# A minibinder against a TnsA endonuclease N-terminal domain-containing protein

The surface covered by the binder was a mostly helical patch near the end of the target chain, where leucines, a valine and a phenylalanine lay among charged side chains and short loops. The target was a TnsA endonuclease N-terminal domain-containing protein from Pseudomonadota, and the binder was a helical miniprotein of 92 residues.

Target sequence: MHARRESRMSVRKVITRRSNHFRTYIPSIKNGRPTPCESMLEGMFARFCEVSPLVRSYEVQPERVTLDFGDHTERYVPDMHVQLATGKDVWVEVKPTVRLRSPRVAKRMAAAKAQFAAMGREFRVVTDAVLSTQPRAANILELMYHRREPLSLADASNLRTFLMNARLETVADLSALVGDLEAWRLLGLGIVGIDLDLPITSNSAIYLRGGHRHADIFA

Starting binder sequence: MLTERERQFAALLMNIARLLIRRALRPSSYGQLDELRRRALKLGPDELYELVKETIRSLAEAGAFEGDNEAIAEALTESIEKRFDAMKAAMQ

Predicted complex (target, then binder):
């Protein structure tokens, strides 16, 4: 009788099948193609990576590693690999805070951190406590809606220089000059920045260099 | 002979115009934006402004917009006029 082998194969197939059924695609100008995400929280992280000037690029399910528990091993695939604008690399697991209360999950995350450290790599767990912070989460979602139709580097440079000479201070000033549609496109693209940790209003301060401002979740 | 400020003004006007027109166009007509870009090369802001208005009118006559082409052309022309006037005032 092969019950143990059949049972393990059946469980893996069910888990894999259920995991593959919950996929969303997050648009990505930075990566040049949509990012497939397998949970709502992963989608929130992908949107943060897309909007943040701290992130150069990001990749889902970058590689498989082996976690060593002494008495057995387990395969593990981190949710994301993030390349920061500084050139630093971070491997990320995106996980609800409630799941980290499980001793088993906490042990697995510690084993993952240890394994990546042994490979000379930084590993982080990012949770809903960070990703659901308001107003940042809502602001990012709205900016993603407007993040379309990118500009060439030359066009962005010319545009930014014209805007700097126009002495713009607020979202309202930007909108009065370029119109609401273009203003929000420039915010969505991050060519004009806003403080993501504050509500976006017509009086919000804008930044013509350095993109959006926000608390650094990679610190 | 365009000054640097005139080139930057024209570049911004072109980006706004392409955005507004593209969002109103049927997808099958997106190629018309490449022609606008080619005709706009080396034009100053005043010449580009007139070219953009002419382009909007021509696209509407050809039925290139998704929806009521005459109403869309009127709305787009009004928007372009507002942006041009605002940018011209900002240069002063």
């Amino acid at each position: 009788m092969h019950a143990r082998r059949e049972s393990r194969m059946s469980v893996r197939k069910v888990i894999t099948r259920r995991s593959n059924h919950f996929r969303t695609y997050i648009p990505s100008i930075k990566n040049g193609r949509p990012t497939p995400c397998e949970s709502m929280l992963e989608g929130m992280f992908a949107r943060f990576c897309e909007v943040s000037p701290l992130v150069r690029s990001y990749e889902v399910q970058p590689e498989r590693v082996t976690l060593d528990f002494g008495d057995h091993t387990e395969r593990y695939v981190p949710d994301m690999h993030v390349q920061l604008a500084t050139g630093k690399d971070v491997w990320v697991e995106v996980k609800p805070t409630v799941r980290l209360r499980s001793p088993r999950v906490a042990k697995r995350m510690a084993a993952a951190k240890a394994q990546f450290a042994a490979m000379g790599r930084e590993f982080r767990v990012v949770t809903d406590a960070v990703l659901s912070t308001q107003p940042r989460a809502a602001n990012i979602l709205e900016l993603m809606y407007h993040r379309r139709e990118p500009l060439s580097l030359a066009d962005a440079s010319n545009l930014r220089t014209f805007l700097m000479n126009a002495r713009l201070e607020t979202v309202a000033d930007l909108s009065a000059l370029v119109g609401d549609l273009e203003a929000w496109r420039l915010l969505g693209l991050g060519i004009v920045g806003i403080d993501l940790d504050l509500p976006i209003t017509s009086n919000s301060a804008i930044y013509l260099r350095g993109g959006h401002r926000h608390a650094d979740i990679f610190a | 002979m365009l000054t640097e400020r005139e080139r930057q003004f024209a570049a911004l006007l072109m980006n706004i115009a392409r955005l507004l027109i593209r969002r109103a166009l049927r997808p099958s007509s997106y190629g018309q934006l490449d022609e606008l870009r080619r005709r706009a090369l080396k034009l100053g802001p005043d010449e580009l402004y007139e070219l953009v208005k002419e382009t909007i009118r021509s696209l509407a006559e050809a039925g290139a917009f998704e929806g009521d082409n005459e109403a869309i052309a009127e709305a787009l022309t009004e928007s372009i006029e507002k942006r041009f006037d605002a940018m011209k005032a900002a240069m002063q």

The binder's first helix ran from target Phe162, past Leu159 and Glu182, to the loop carrying Glu149. Its fourth helix met target Phe162 and the stretch around Leu177. All structures and binding changes described here were computed, and none was observed experimentally. Each variant was made from the best design so far and compared with it.

## The fourth helix and target Leu177

Due to M87Q, the predicted interaction was severely undermined. Binder Met87 had rested against target Phe162 and Leu177, and with glutamine the binder could not be placed reliably. A polar amide was probably a poor partner for those hydrophobic side chains.

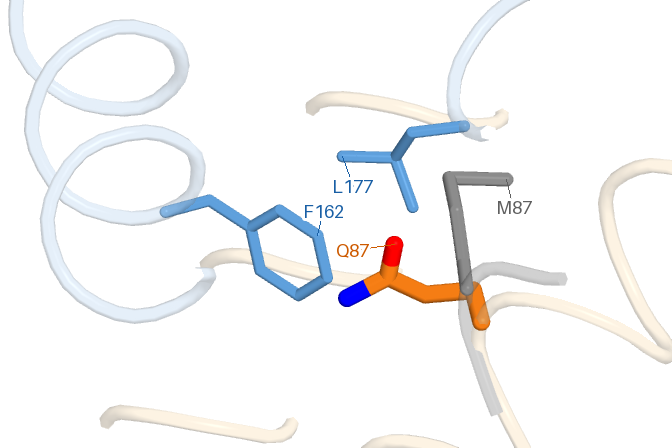
M87Q laid onto the earlier design's pose beside target Phe162 and Leu177, with the old side chain gray, the new one orange and target residues blue. Throughout, dashed lines are the polar contacts of just the one model drawn; a bond that most other predictions lack is treated as absent in the text.

With R83L installed, the design was predicted to be a far inferior binder. Binder Arg83 had lain along target Leu177, Val178 and Gly179, hydrogen bonding to the backbone of Ala176 and Leu177. A leucine side chain cannot make such bonds, which may be why no convincing complex emerged.

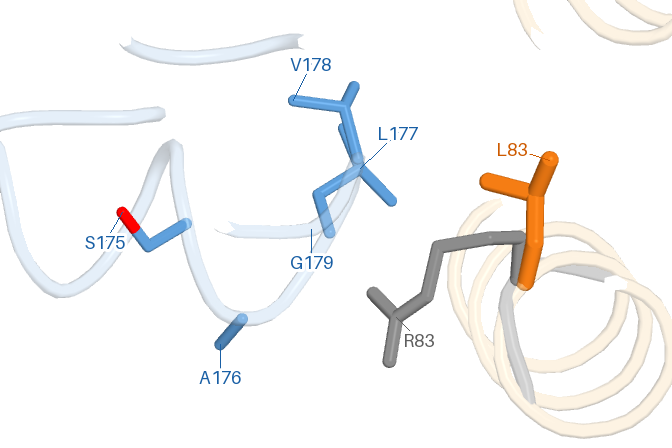
R83L laid onto the earlier design's pose, with target Ser175 through Gly179.

Modelling R83V suggested much poorer binding, again without a dependable placement. Valine lacks both arginine's reach and its hydrogen bond donors, so hydrophobic contact alone seemed insufficient at this stretch of target backbone. The starting sequence remained the best design so far.

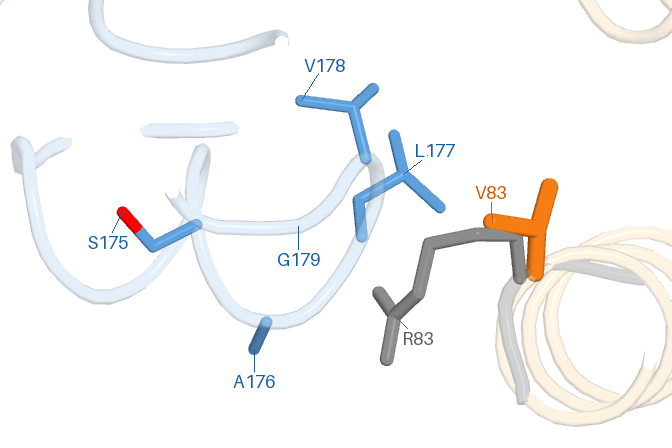
R83V overlaid on the earlier design's pose, near target Ser175 through Gly179.

## The first helix and the target's Glu149 to Leu151 loop

As for R22V, the binder ended up with weaker predicted binding, and the replacement was dropped. Binder Arg22 had formed a salt bridge with target Glu149, which valine only grazed. Binder Arg18 also came close to target Arg185, so repulsion may have added to the cost.

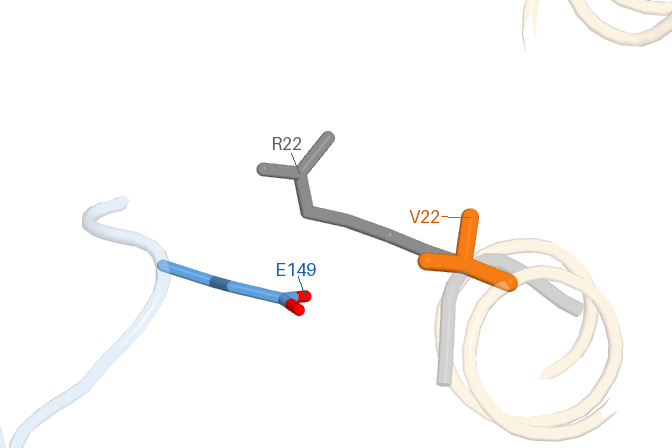
R22V beside target Glu149.

Due to N15F, the modelled interaction was reinforced. Binder Asn15 had touched only target Leu151, whereas the ring also reached Leu159, Glu182, Arg185 and Leu186. It appeared to fill a pocket lined by leucines and the aliphatic stems of charged residues. Elsewhere, binder Leu20 met target Glu182, while binder Arg83 left target Gly179 and traded its backbone bonds at Ala176 and Leu177 for bonding at Val178. N15F was carried forward.

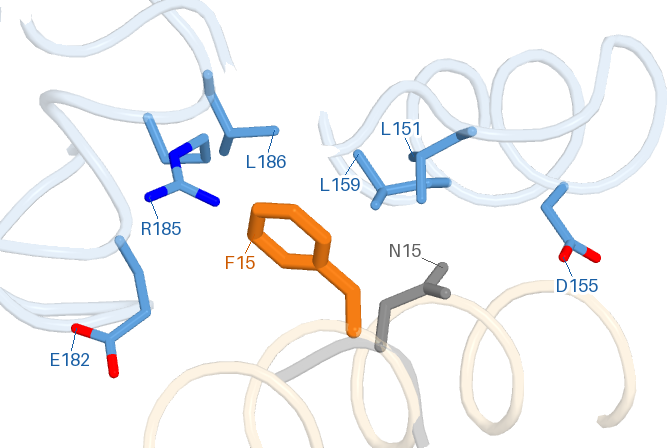
N15F among target Leu151, Leu159, Glu182, Arg185 and Leu186.

## Position 81 on the fourth helix

With E81R installed, the design was predicted to be a superior binder, and this replacement was also kept. Neither glutamate nor arginine made lasting contact with the target here, so the contacts did not explain the gain.

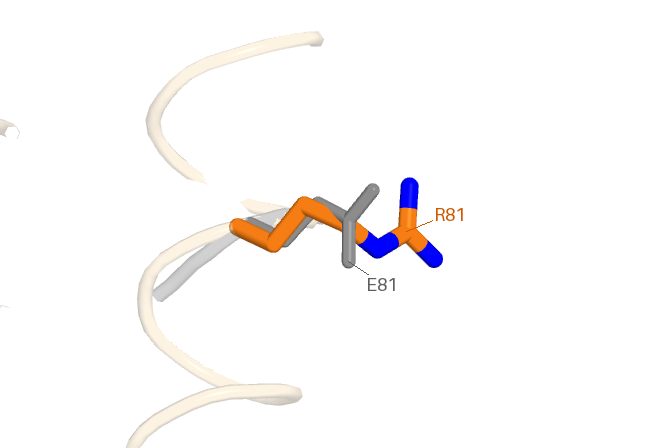
E81R, with no target residue near enough to be drawn.

## Along the face of the first helix

Evaluating F15L suggested far poorer binding. Binder Phe15 had spanned the pocket from target Leu151 to Leu186, but the leucine variant had no well-defined position on the target. Hydrophobicity was apparently not enough without the ring's size or flat shape.

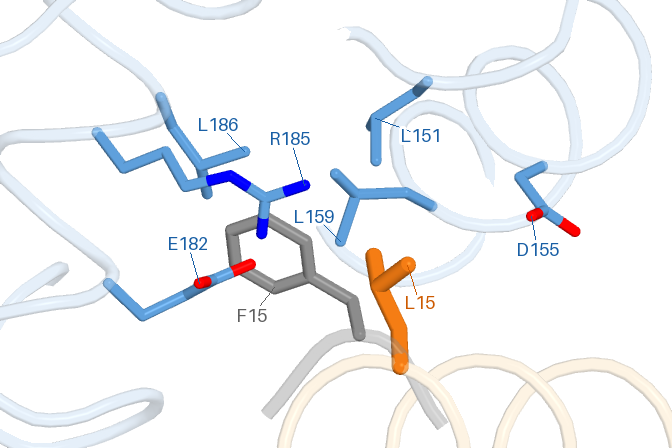
F15L with target Leu151, Leu159, Glu182, Arg185 and Leu186.

As for F9L, the design ended up binding much worse in the prediction. Binder Phe9 had leaned on target Phe162, and with leucine the arrangement of the complex became uncertain. The shorter, branched side chain may have fitted poorly against the target's ring.

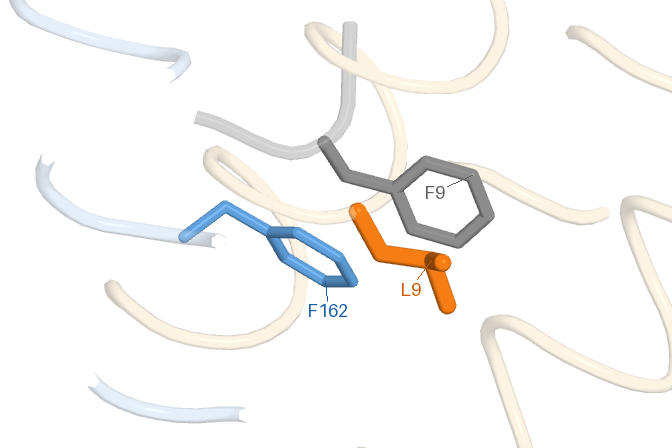
F9L next to target Phe162.

Due to R22E, the computed interaction was badly weakened, and the binder could not be docked with any certainty. Where binder Arg22 had touched and paired with target Glu149, the replacement would have brought like charges together, a likely source of repulsion. The best design so far still carried only N15F and E81R.

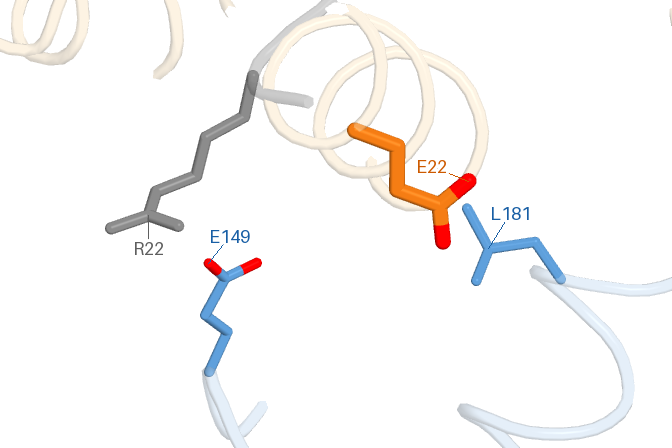
R22E laid onto the earlier design's pose, with target Glu149 and Leu181.

With L19G installed, the design was expected to be a better binder. Binder Leu19 had covered target Leu181, Glu182 and Arg185, and glycine scarcely brushed the latter two. However, binder Phe15 now reached target Leu189 and made a backbone hydrogen bond to Arg185. Binder Arg23 gained a salt bridge to target Glu182 as binder Arg83 lost its own, along with its bond to the target's Val178 backbone. Binder Leu20 also left Glu182. Removing bulk perhaps let the helix seat its ring more snugly, despite glycine's usual cost to helix stability. L19G was carried forward.

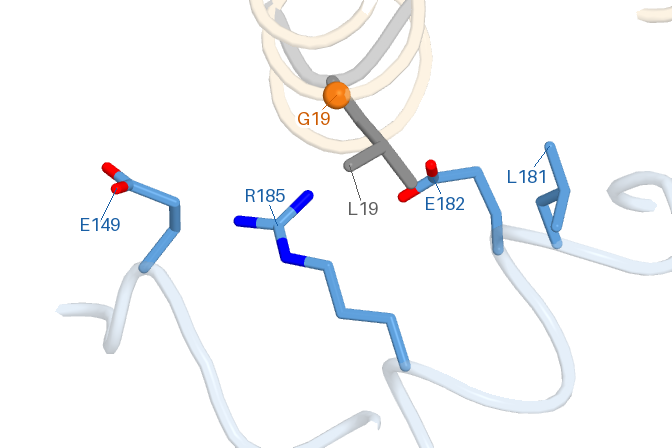
L19G facing target Glu149, Leu181, Glu182 and Arg185.

## The middle of the first helix

Modelling I16V suggested essentially unchanged binding. Like binder Ile16, valine lay against target Val178 and Glu182, and binder Met87 regained contact with target Leu177. Isoleucine's extra carbon seemed dispensable, but the replacement was not adopted.

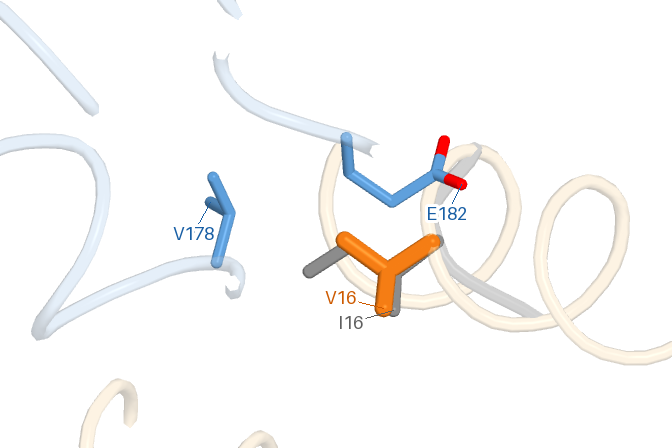
I16V beside target Val178 and Glu182.

As for F15Q, the binder ended up with far weaker predicted binding. Of the ring's target partners, glutamine kept only Leu151. Binder Ala11 also lost target Asn158 and Leu159, and binder Leu12 lost target Leu163, although binder Met87 touched target Leu177 again. The ring may therefore have helped hold the preceding helical turn against the target.

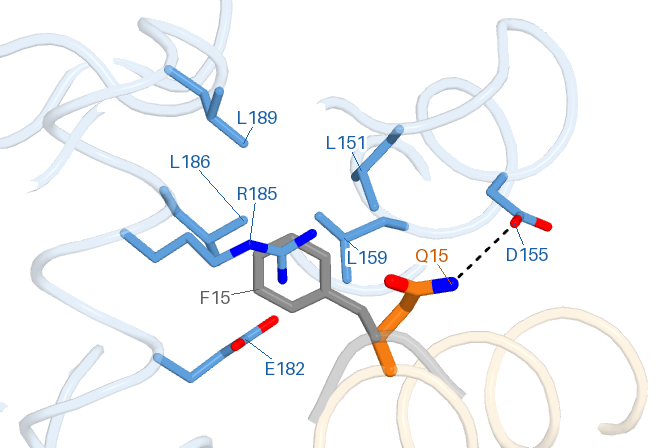
F15Q among target Leu151, Leu159, Glu182, Arg185, Leu186 and Leu189.

Due to F15S, the predicted interaction was undermined. Serine exchanged the ring's packing for hydrogen bonds to target Glu182 and Arg185, and binder Ala11 and Leu12 lost the same contacts as with glutamine. Those bonds may explain why the loss was smaller than for F15Q, but Phe15 stayed.

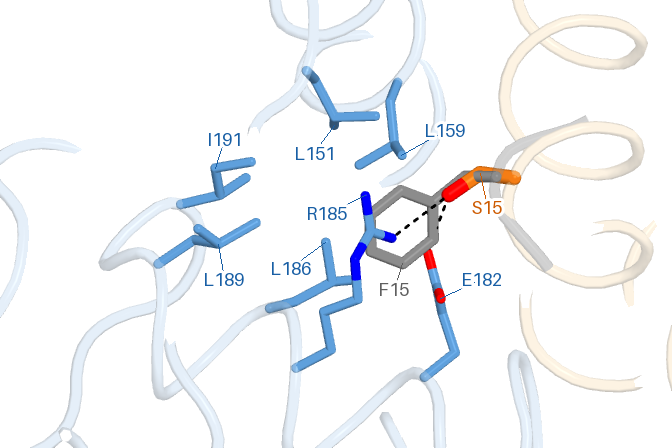
F15S with target Glu182, Arg185 and the neighbouring leucines.

With L12V installed, the design was computed to be a roughly equivalent binder. Valine kept binder Leu12's contacts with target Leu159 and Phe162 but fell short of Leu163 and Val178. Binder Phe15 also lost target Leu189 and its backbone bond to Arg185, which cautioned against crediting those contacts alone for the effect of L19G. Leu12 was retained.

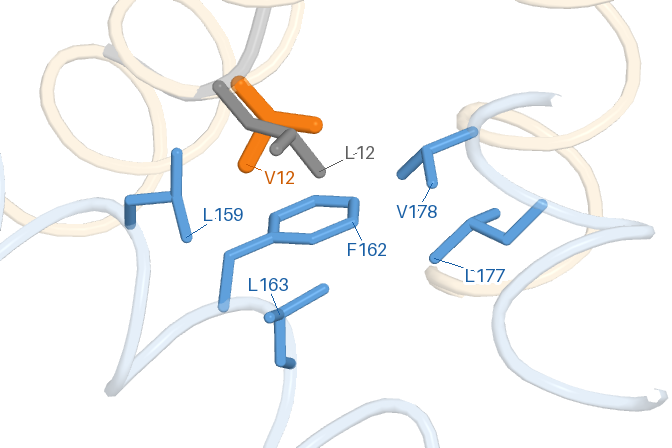
L12V among target Leu159, Phe162, Leu163, Leu177 and Val178.

## Across the target from Glu149 to Phe162

Evaluating R22N suggested little change in binding, and it was not carried forward. Asparagine hardly reached target Glu149, so binder Arg22's salt bridge seemed dispensable in this design. Valine had been costly earlier, perhaps because the site preferred a polar residue or because the intervening replacements had made the bridge less important.

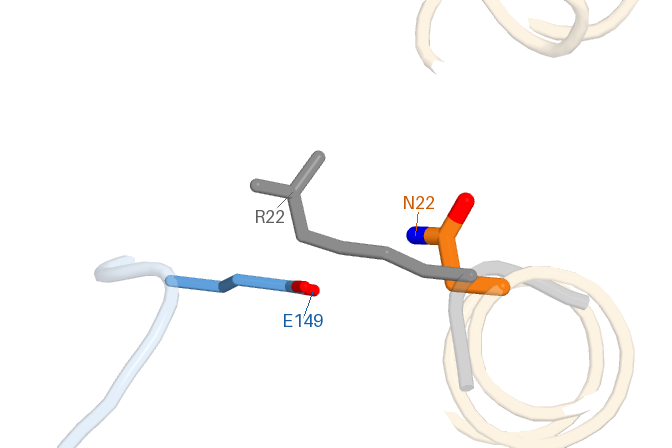
R22N near target Glu149.

As for F15R, the design ended up binding far worse in the model. Arginine touched target Leu151, lay against Glu182 in a salt bridge and hydrogen bonded to the Glu149 backbone, but it abandoned Leu159, Arg185, Leu186 and Leu189. Binder Gln8 lost target Thr161 and binder Ala11 lost target Asn158 and Leu159, while binder Met87 regained target Leu177. The new polar contacts apparently could not make up for the ring's packing.

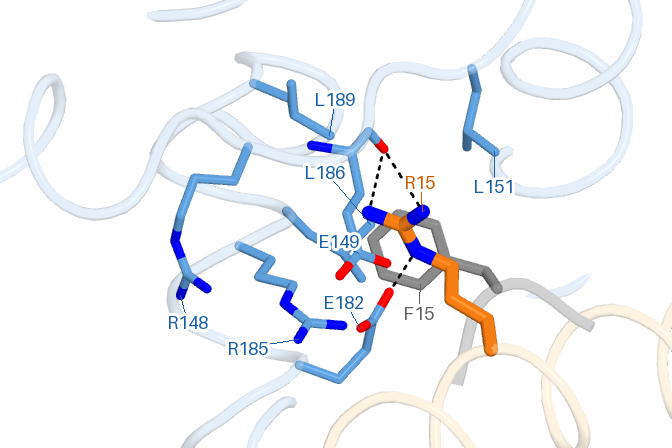
F15R with target Glu149, Leu151, Glu182, Arg185, Leu186 and Leu189.

F9M left the predicted interaction more or less undisturbed. Methionine met target Phe162 as binder Phe9 had. Its long, flexible chain and polarizable sulfur may have imitated a ring better than leucine did, although leucine was tried before L19G was present. Phe9 was kept.

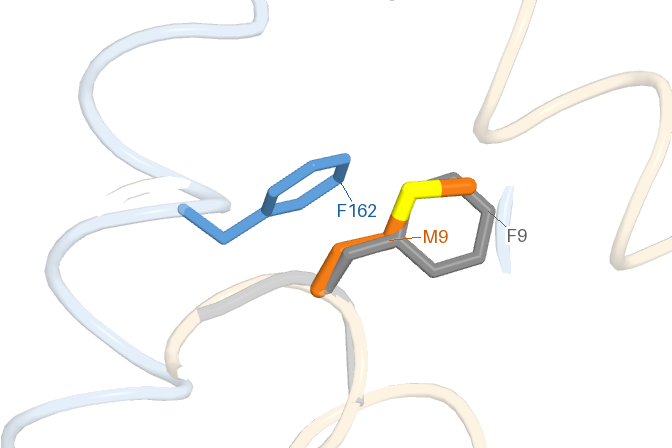
F9M beside target Phe162.

With F15G installed, the design was predicted to be a far inferior binder, and no trustworthy placement was found. Glycine offered no side chain to target Leu151, Leu159, Leu186 or Leu189, and presumably left the pocket empty.

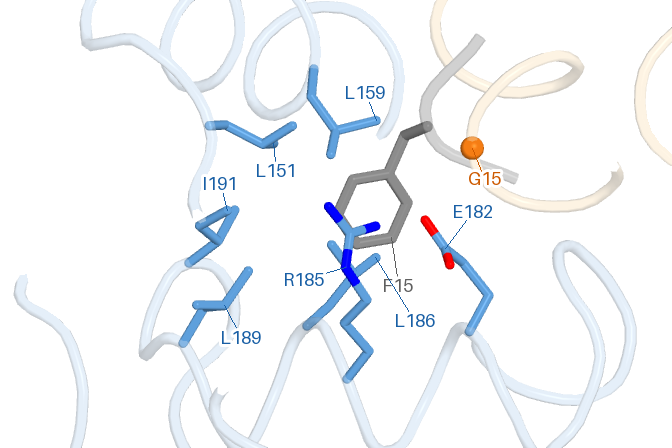
F15G facing target Leu151, Leu159, Glu182, Arg185, Leu186 and Leu189.

## The whole interface

The best design overall combined N15F, L19G and E81R. It was predicted to bind far better than the starting design, and its interface was modelled with confidence.

Final binder sequence: MLTERERQFAALLMFIARGLIRRALRPSSYGQLDELRRRALKLGPDELYELVKETIRSLAEAGAFEGDNEAIAEALTESIRKRFDAMKAAMQ

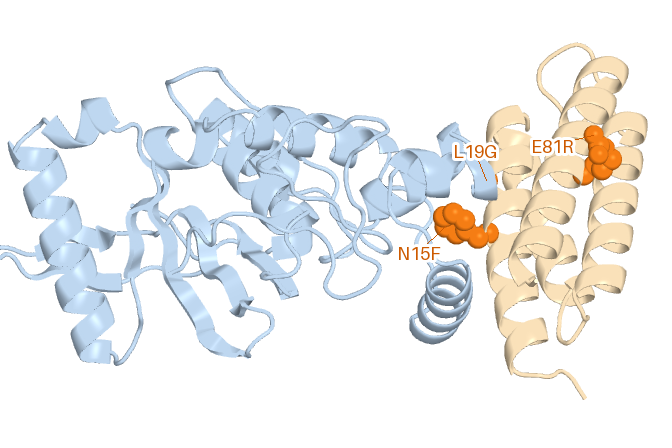
The final complex, with the target pale blue, the binder pale orange and the side chains that differ from the start as orange spheres.

Above all, the predictions favored phenylalanine at binder position 15, in the target's leucine-lined pocket, where every aliphatic, polar, charged or tiny alternative tried did worse. Against target Phe162 they favored phenylalanine or methionine over leucine at binder position 9, and methionine over glutamine at 87. At binder position 83, arginine bonding to the target backbone around Leu177 was strongly preferred to leucine or valine.

Binder positions 12 and 16 each tolerated the smaller hydrophobic valine, glycine did better than leucine at 19, and arginine did better than glutamate at 81 for reasons that remained unclear. Opposite target Glu149, the predictions favored arginine or asparagine at binder position 22, and argued against valine and especially against a negative charge.